Client: A binder has to displace water from a surface of helices and loops, where oily side chains mingle with charges and polar backbone groups. Here that surface belongs to an XRE family transcriptional regulator from Mammaliicoccus.

Target: MNHTGYRIKQRREELGFSTYKLAKLINVNQSTISRYETGQTTKLTPQIVEKLSIALSTTPAYIMGWVNVPEAYEDEEDSRLINESIQLLRVLSKEKKQQAYKYINELSNNN

Starting minibinder, 92 residues: MFEKVAEVAQEAVALLEEAKKLKGLSEEEKEELREQMEAIAEKHGQETINILQENLGKMSKKEREELEREALKEFGMFRKVYNEFMEVVAKN

Computed backbone of the complex, before any changes:
């Protein structure tokens, strides 16, 4: 059960949020965020999990440790494309991986 | 779709009811009961993971949000039993 607290902390730090900012976003005391993150909470309700997922731009399933990706899920077609792209990247040479990254980065900037 | 998750939650209910019948527990016996509930909680989480892994890649964003909301509802019900159990054992 301490896994959820670790995910809250990691995601908060990835976003650059202080515990104070996160506490304000979900309307709790800063000490409450610290307790969630250290696993010292028996009061992590479904409602709090939903508020955390919104504030941390992630999903309830990620917060709960049920999935390992923090981003909201895409539809089935998008998920398939992502997985196939990862497999293609794995088989590329190091040089071609670097080239592919450059093109993907250019595409993401025009999004 | 959450039938197996509900079955595991019933194991927790059964353990809670057994714990309510016990008196004069040693600290060692209390820890054994807590370990049994933690094993049930791990199983409950794993069955939730199994459902999500089988289904999330096949669903629209809205369908995934609904499935996750149902998973949270099941977790909330389980957590109430878990918390009552921990209180019952601690007070013994």
């Amino acid at each position: 059960m301490n896994h959820t607290g670790y995910r809250i902390k990691q995601r908060r730090e990835e976003l650059g949020f202080s515990t104070y900012k996160l506490a304000k976003l979900i309307n709790v005391n800063q000490s409450t965020i610290s307790r969630y993150e250290t696993g010292q909470t028996t009061k992590l309700t479904p409602q709090i999990v939903e508020k955390l997922s919104i504030a941390l731009s992630t999903t309830p399933a990620y917060i709960m440790g049920w999935v390992n990706v923090p981003e909201a899920y895409e539809d089935e077609e998008d998920s398939r494309l992502i997985n196939e792209s990862i497999q293609l990247l794995r088989v590329l040479s190091k040089e071609k991986k670097q080239q592919a990254y450059k093109y993907i980065n250019e595409l993401s900037n025009n999004n | 779709m959450f039938e197996k998750v509900a079955e595991v939650a019933q194991e927790a209910v059964a353990l809670l009811e057994e714990a309510k019948k016990l008196k004069g527990l040693s600290e060692e016996e209390k820890e054994e009961l807590r370990e049994q509930m933690e094993a049930i909680a791990e199983k409950h989480g794993q069955e939730t993971i199994n459902i999500l892994q089988e289904n999330l890649g096949k669903m629209s964003k809205k369908e995934r949000e609904e499935l996750e909301r149902e998973a949270l509802k099941e977790f909330g019900m389980f957590r109430k039993v878990y918390n009552e159990f921990m209180e019952v054992v601690a007070k013994n």

Consultant: Every structure and effect on binding here is computed, and none is measured. The starting design is the current lead, though it has no reliable placement on the target.

Client: Would phenylalanine in place of Glu38, in the binder's second helix, hurt binding?

Consultant: Yes, it's predicted to hurt. Neither version settles into a dependable position, so contacts cannot explain why.

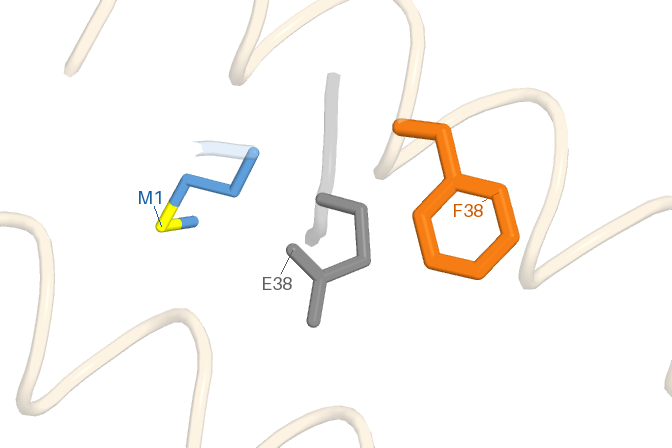
Phenylalanine in place of Glu38, with target Met1; old side chains are gray, new ones orange and target residues blue. These views use one predicted model apiece and draw its polar contacts as dashes; some don't hold up in repeat predictions, and the text doesn't count them.

Client: With phenylalanine in place of Glu68, in the third helix, would binding suffer?

Consultant: Yes, predicted binding suffers. Trading this charge for an aromatic ring leaves the docking uncertain.

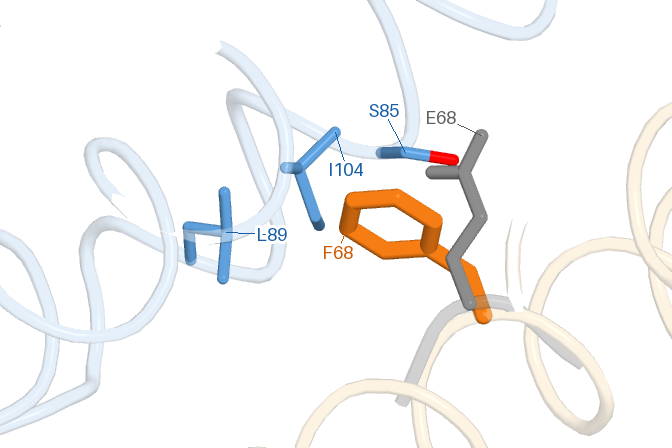
Phenylalanine in place of Glu68, with target Ser85, Leu89 and Ile104, the old binder overlaid on the new pose.

Client: Estimate the effect of leucine in place of Ile49, in the second helix.

Consultant: It likely impairs binding. Only the branching changes, and without a trustworthy pose the cause stays open.

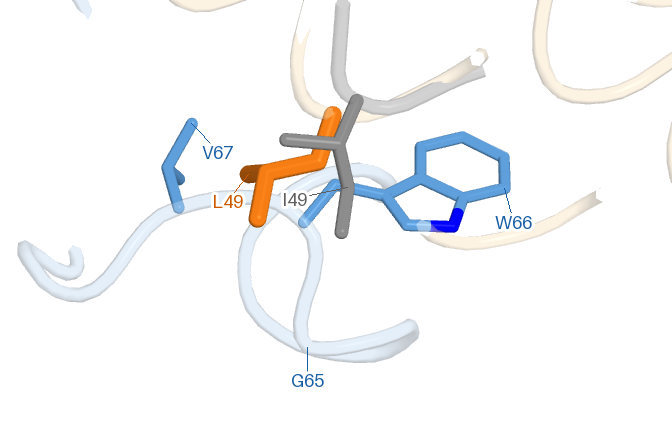
Leucine in place of Ile49, with target Gly65, Trp66 and Val67.

Client: With histidine in place of Leu72, in the third helix, does binding go down?

Consultant: Yes, it is expected to drop. The side chain is more polar, but there is no reliable interface to interpret.

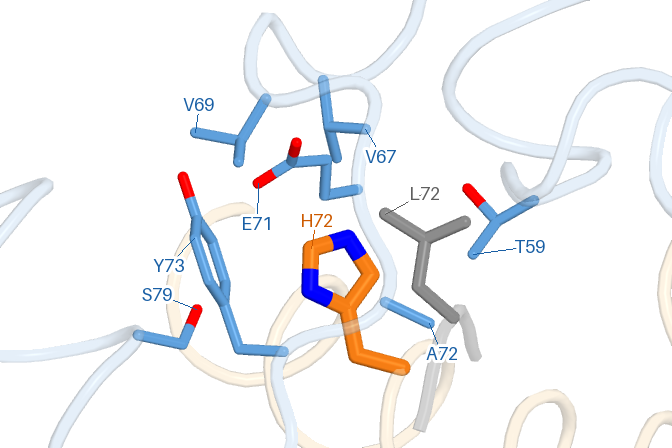
Histidine in place of Leu72, with target Thr59, Val67 and Tyr73, the old binder overlaid on the new pose.

Client: Does valine in place of Phe75, on that same helix, help or hurt?

Consultant: It hurts predicted binding. Valine is smaller and less suited to helices, though this candidate's placement is too uncertain to assign a cause. The starting design remains the current lead.

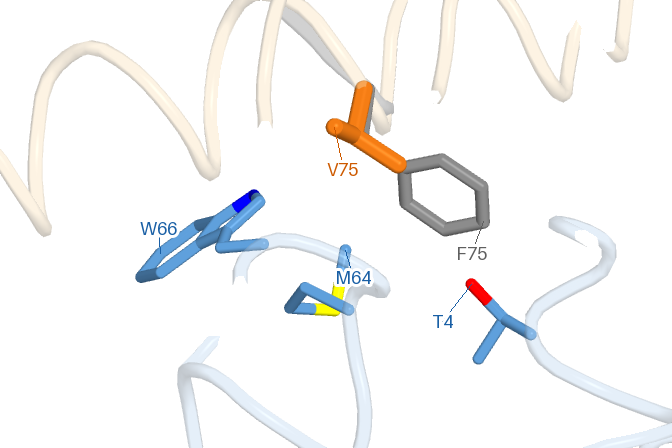
Valine in place of Phe75, with target Thr4, Met64 and Trp66, the old binder overlaid on the new pose.

Client: Is binding preserved, improved or reduced with tyrosine in place of Phe75?

Consultant: Improved, in the prediction, and a credible pose appears. Tyr75 hydrogen-bonds to the backbone of target Leu44 and rests against Leu44, Pro46, Met64 and Trp66. The added hydroxyl probably fixes the ring's position on this oily patch. This candidate becomes the current lead.

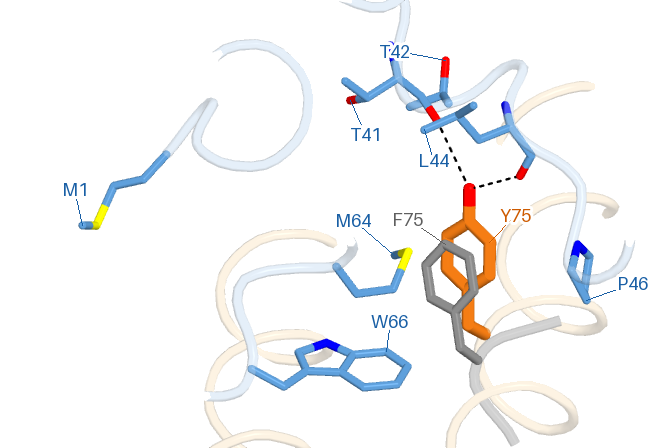
Tyrosine in place of Phe75, with target Leu44, Pro46, Met64 and Trp66.

Client: Given those contacts, would tryptophan in place of Tyr75 hurt?

Consultant: No, likely no real effect. Tryptophan loses the hydrogen bond but keeps the packing and adds target Thr45, so its broader ring may compensate. Tyrosine stays.

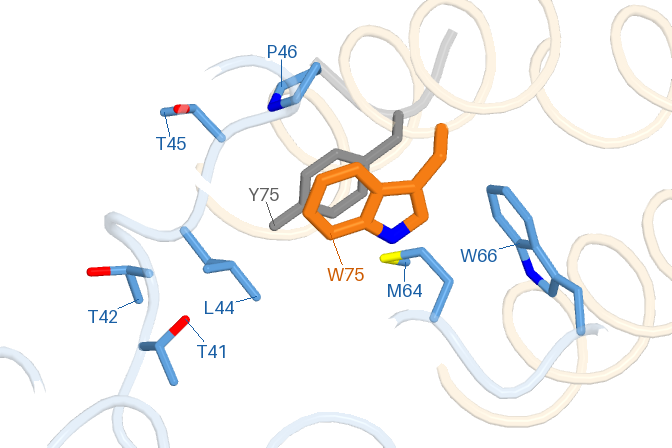
Tryptophan in place of Tyr75, with target Leu44, Thr45, Pro46, Met64 and Trp66.

Client: Binder Tyr82, in the third helix, has no lasting target contact. With histidine in its place, would binding suffer?

Consultant: No, it should hold steady. Histidine finds no stable partner either, and the replacement is not kept.

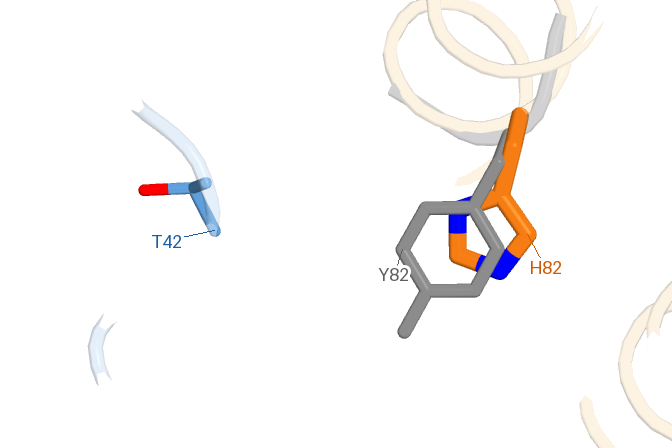
Histidine in place of Tyr82, with target Thr42.

Client: Next door, binder Asn83 just grazes target Thr42. Estimate the effect of glutamine in its place.

Consultant: It likely maintains binding. The longer amide hydrogen-bonds to the backbone of Thr42, while binder Arg79 gains packing and a backbone hydrogen bond with target Leu44. Such bonds may only repay the cost of displacing water. Asn83 stays.

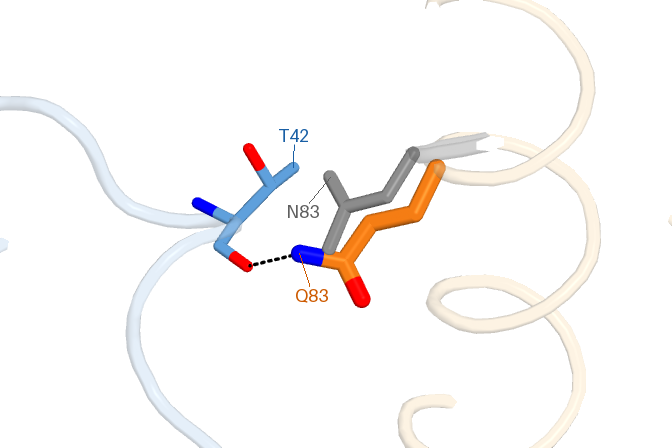
Glutamine in place of Asn83, with target Thr42.

Client: Binder Arg79, also in the third helix, lies against target Thr45. With leucine in its place, does binding go down?

Consultant: No, predicted binding goes up instead. Leucine touches both Thr45 and target Lys43, which also gains a salt bridge with binder Glu38 and contact with binder Tyr82. Removing a positive charge plausibly lets that lysine approach. Leu79 joins Tyr75 in the current lead.

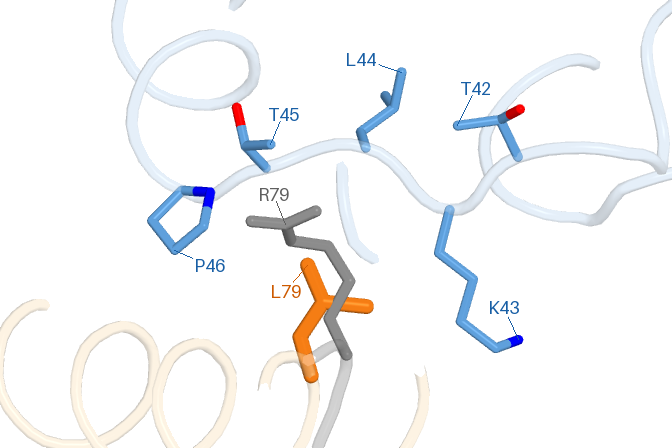
Leucine in place of Arg79, with target Lys43, Leu44 and Thr45.

Client: Binder Ile49 now leans on target Trp66. Does alanine in its place help or hurt?

Consultant: It is predicted to help. Alanine still touches Trp66, binder Leu72 now does too, and binder Gln53 hydrogen-bonds to that tryptophan's backbone. A smaller side chain seems to let the second helix sit closer. Ala49 is carried forward.

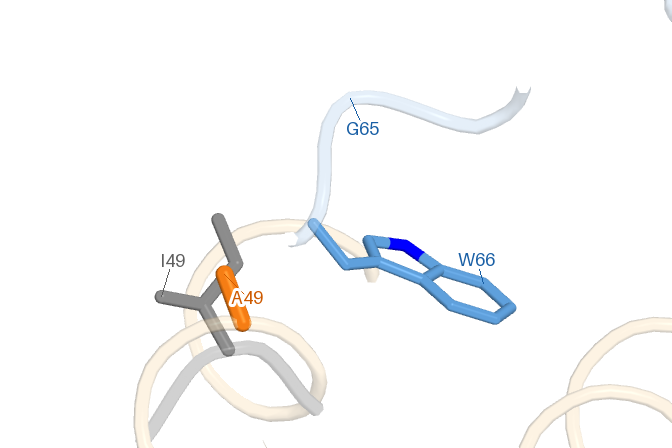
Alanine in place of Ile49, with target Gly65 and Trp66.

Client: Is binding preserved, improved or reduced with valine in place of Ala49, against that same tryptophan?

Consultant: Reduced, as modelled. Valine keeps the Trp66 contact, but binder Gln53 loses its hydrogen bond, perhaps because the extra methyl groups hold the surfaces apart. Alanine stays.

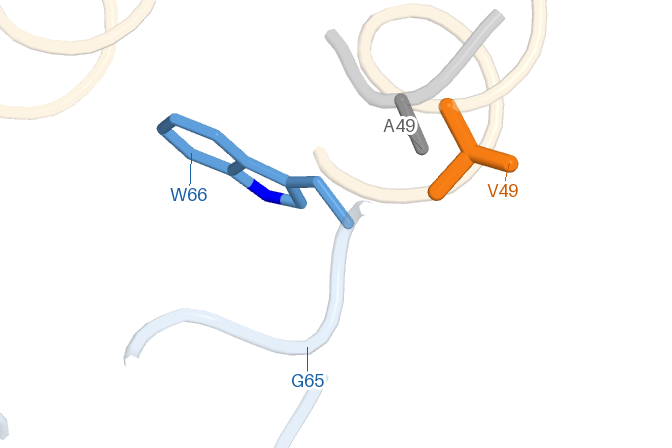
Valine in place of Ala49, with target Gly65 and Trp66.

Client: Binder Lys61, early in the third helix, has no consistent partner. Would glutamine in its place hurt?

Consultant: No, likely no real effect. Glutamine only brushes target Tyr73, Glu74 and Glu76, apparently too lightly to matter. The current lead keeps lysine.

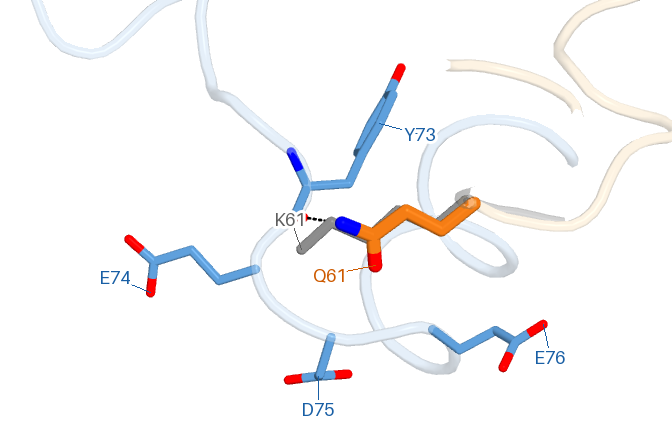
Glutamine in place of Lys61, with target Tyr73, Glu74 and Glu76, the old binder overlaid on the new pose.

Client: With leucine in place of Ala49, which sits against target Trp66, would binding suffer?

Consultant: Yes, predicted binding suffers badly. Leucine touches Trp66, but the bond from binder Gln53 disappears again. Isoleucine, valine and leucine all trail alanine, suggesting that space here is tight.

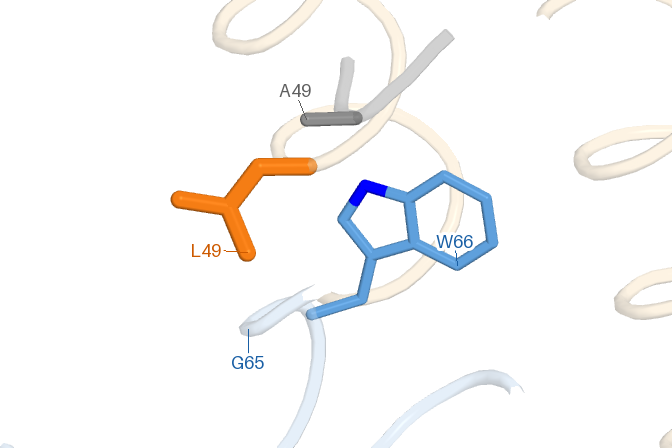
Leucine in place of Ala49, with target Gly65 and Trp66.

Client: Binder Tyr75 bonds to target Leu44's backbone and covers Pro46, Met64 and Trp66. Estimate the effect of putting phenylalanine back in its place.

Consultant: It likely impairs binding. The ring keeps that packing and reaches target Met1, but the hydrogen bond goes, and target Lys43 loses binder Glu38, Leu79 and Tyr82. Phenylalanine may fall short because it has neither tyrosine's hydroxyl nor tryptophan's breadth. Tyrosine stays.

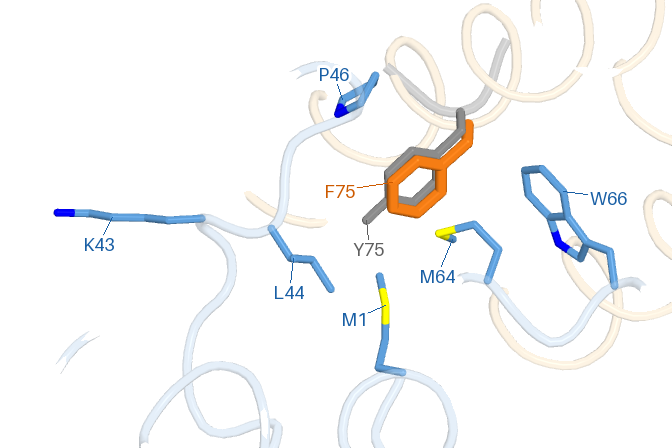
Phenylalanine in place of Tyr75, with target Lys43, Leu44, Pro46, Met64 and Trp66.

Client: Binder Arg64, in the third helix, hydrogen-bonds to target Tyr73's backbone. With methionine in its place, does binding go down?

Consultant: No, it is expected to rise. Methionine lies against Tyr73, as binder Leu56 and Lys61 now do. Leu56 also reaches target Val67, although binder Leu72 leaves target Val49. Nonpolar cover around the tyrosine seems worth more than the lost bond. This candidate becomes the current lead.

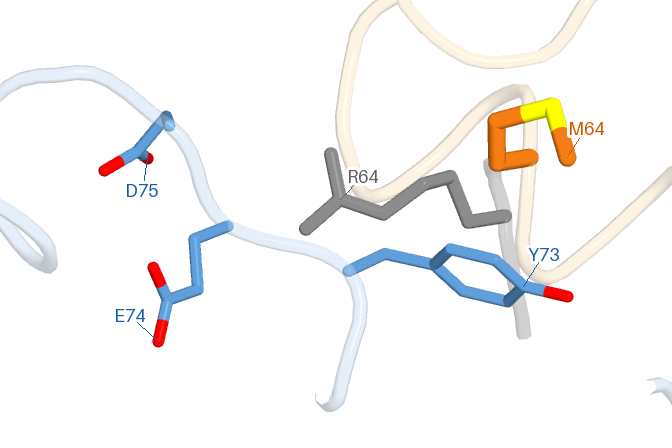
Methionine in place of Arg64, with target Tyr73, Glu74 and Asp75.

Client: Binder Glu68 touches target Pro60, Ala61 and Tyr73, hydrogen-bonding to Tyr73 and to Ala61's backbone. Does valine in its place help or hurt?

Consultant: It hurts, by prediction. Valine touches the same residues but cannot make those bonds, and binder Leu56 loses target Val67. This spot appears to need a hydrogen-bond acceptor. Glutamate stays.

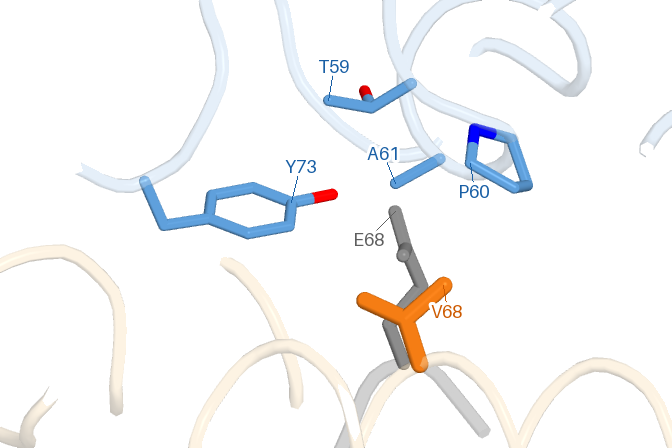
Valine in place of Glu68, with target Pro60, Ala61 and Tyr73.

Client: Binder Ala71, in the third helix, abuts target Trp66. Is binding preserved, improved or reduced with aspartate in its place?

Consultant: Sharply reduced in the prediction, and the binder no longer docks reliably. Burying a charge against the tryptophan ring is probably costly, and aspartate also suits helices poorly. Alanine stays.

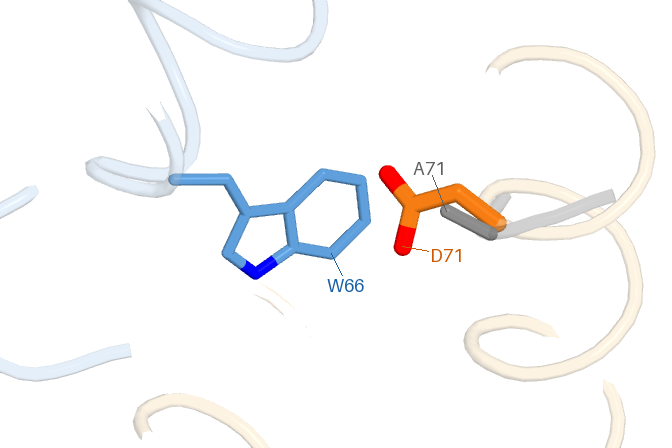
Aspartate in place of Ala71, with target Trp66, the variant overlaid on the earlier design's pose.

Client: Binder Glu42, in the second helix, makes no persistent target contact. Would serine in its place hurt?

Consultant: No, likely no real effect. Serine does not engage the target either, and the current lead is unchanged.

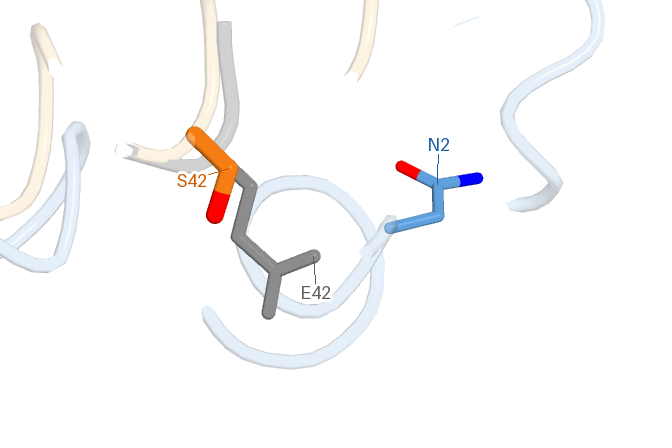
Serine in place of Glu42, with target Asn2.

Client: Which candidate is best overall?

Consultant: The one combining tyrosine in place of Phe75, leucine in place of Arg79, alanine in place of Ile49 and methionine in place of Arg64. It is predicted to bind far better than the start, with a confidently modelled interface.

Its sequence: MFEKVAEVAQEAVALLEEAKKLKGLSEEEKEELREQMEAIAEKHGQETANILQENLGKMSKKEMEELEREALKEYGMFLKVYNEFMEVVAKN

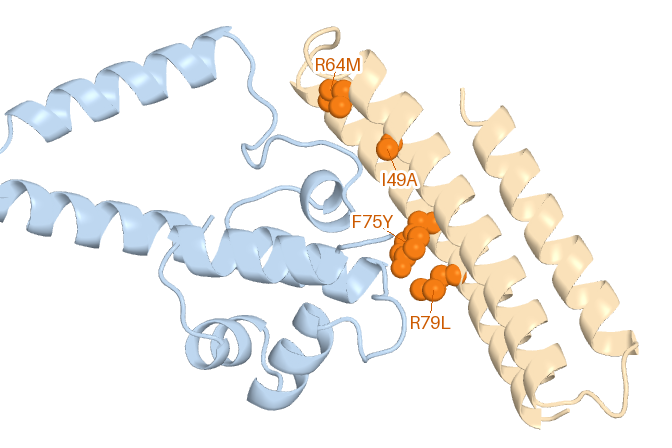
The final complex, with the target pale blue, the binder pale orange and side chains that differ from the start as orange spheres.

Client: What does this target want from a binder?

Consultant: The predictions favor a close, largely nonpolar fit around target Trp66, supplied by binder Thr48, Ala49, Leu52, Ala71, Leu72 and Tyr75. Position 49 does best small, which seems to let binder Gln53 reach the target's backbone. Position 75 favors tyrosine, whose ring packs while its hydroxyl can bond to target Leu44, though tryptophan does about as well.

On one flank, they favor leucine at binder position 79, with Glu38 and Tyr82 helping to hold target Lys43. On the other, they favor methionine at position 64, joining Leu56 and Lys61 around target Tyr73, and glutamate at 68 to hydrogen-bond with target Ala61 and Tyr73. Binder Lys61 also forms a salt bridge with target Asp78 in the final design, though no candidate isolates its value.

They argue against bulk at binder position 49, aspartate at 71, phenylalanine or valine at 68 or 75, and arginine at 64 or 79. Phenylalanine at 38 and histidine at 72 also fare worse, though only in designs with uncertain poses. The replacements at 42, 61, 82 and 83 change little, even where they add hydrogen bonds, so a new contact alone does not ensure better predicted binding.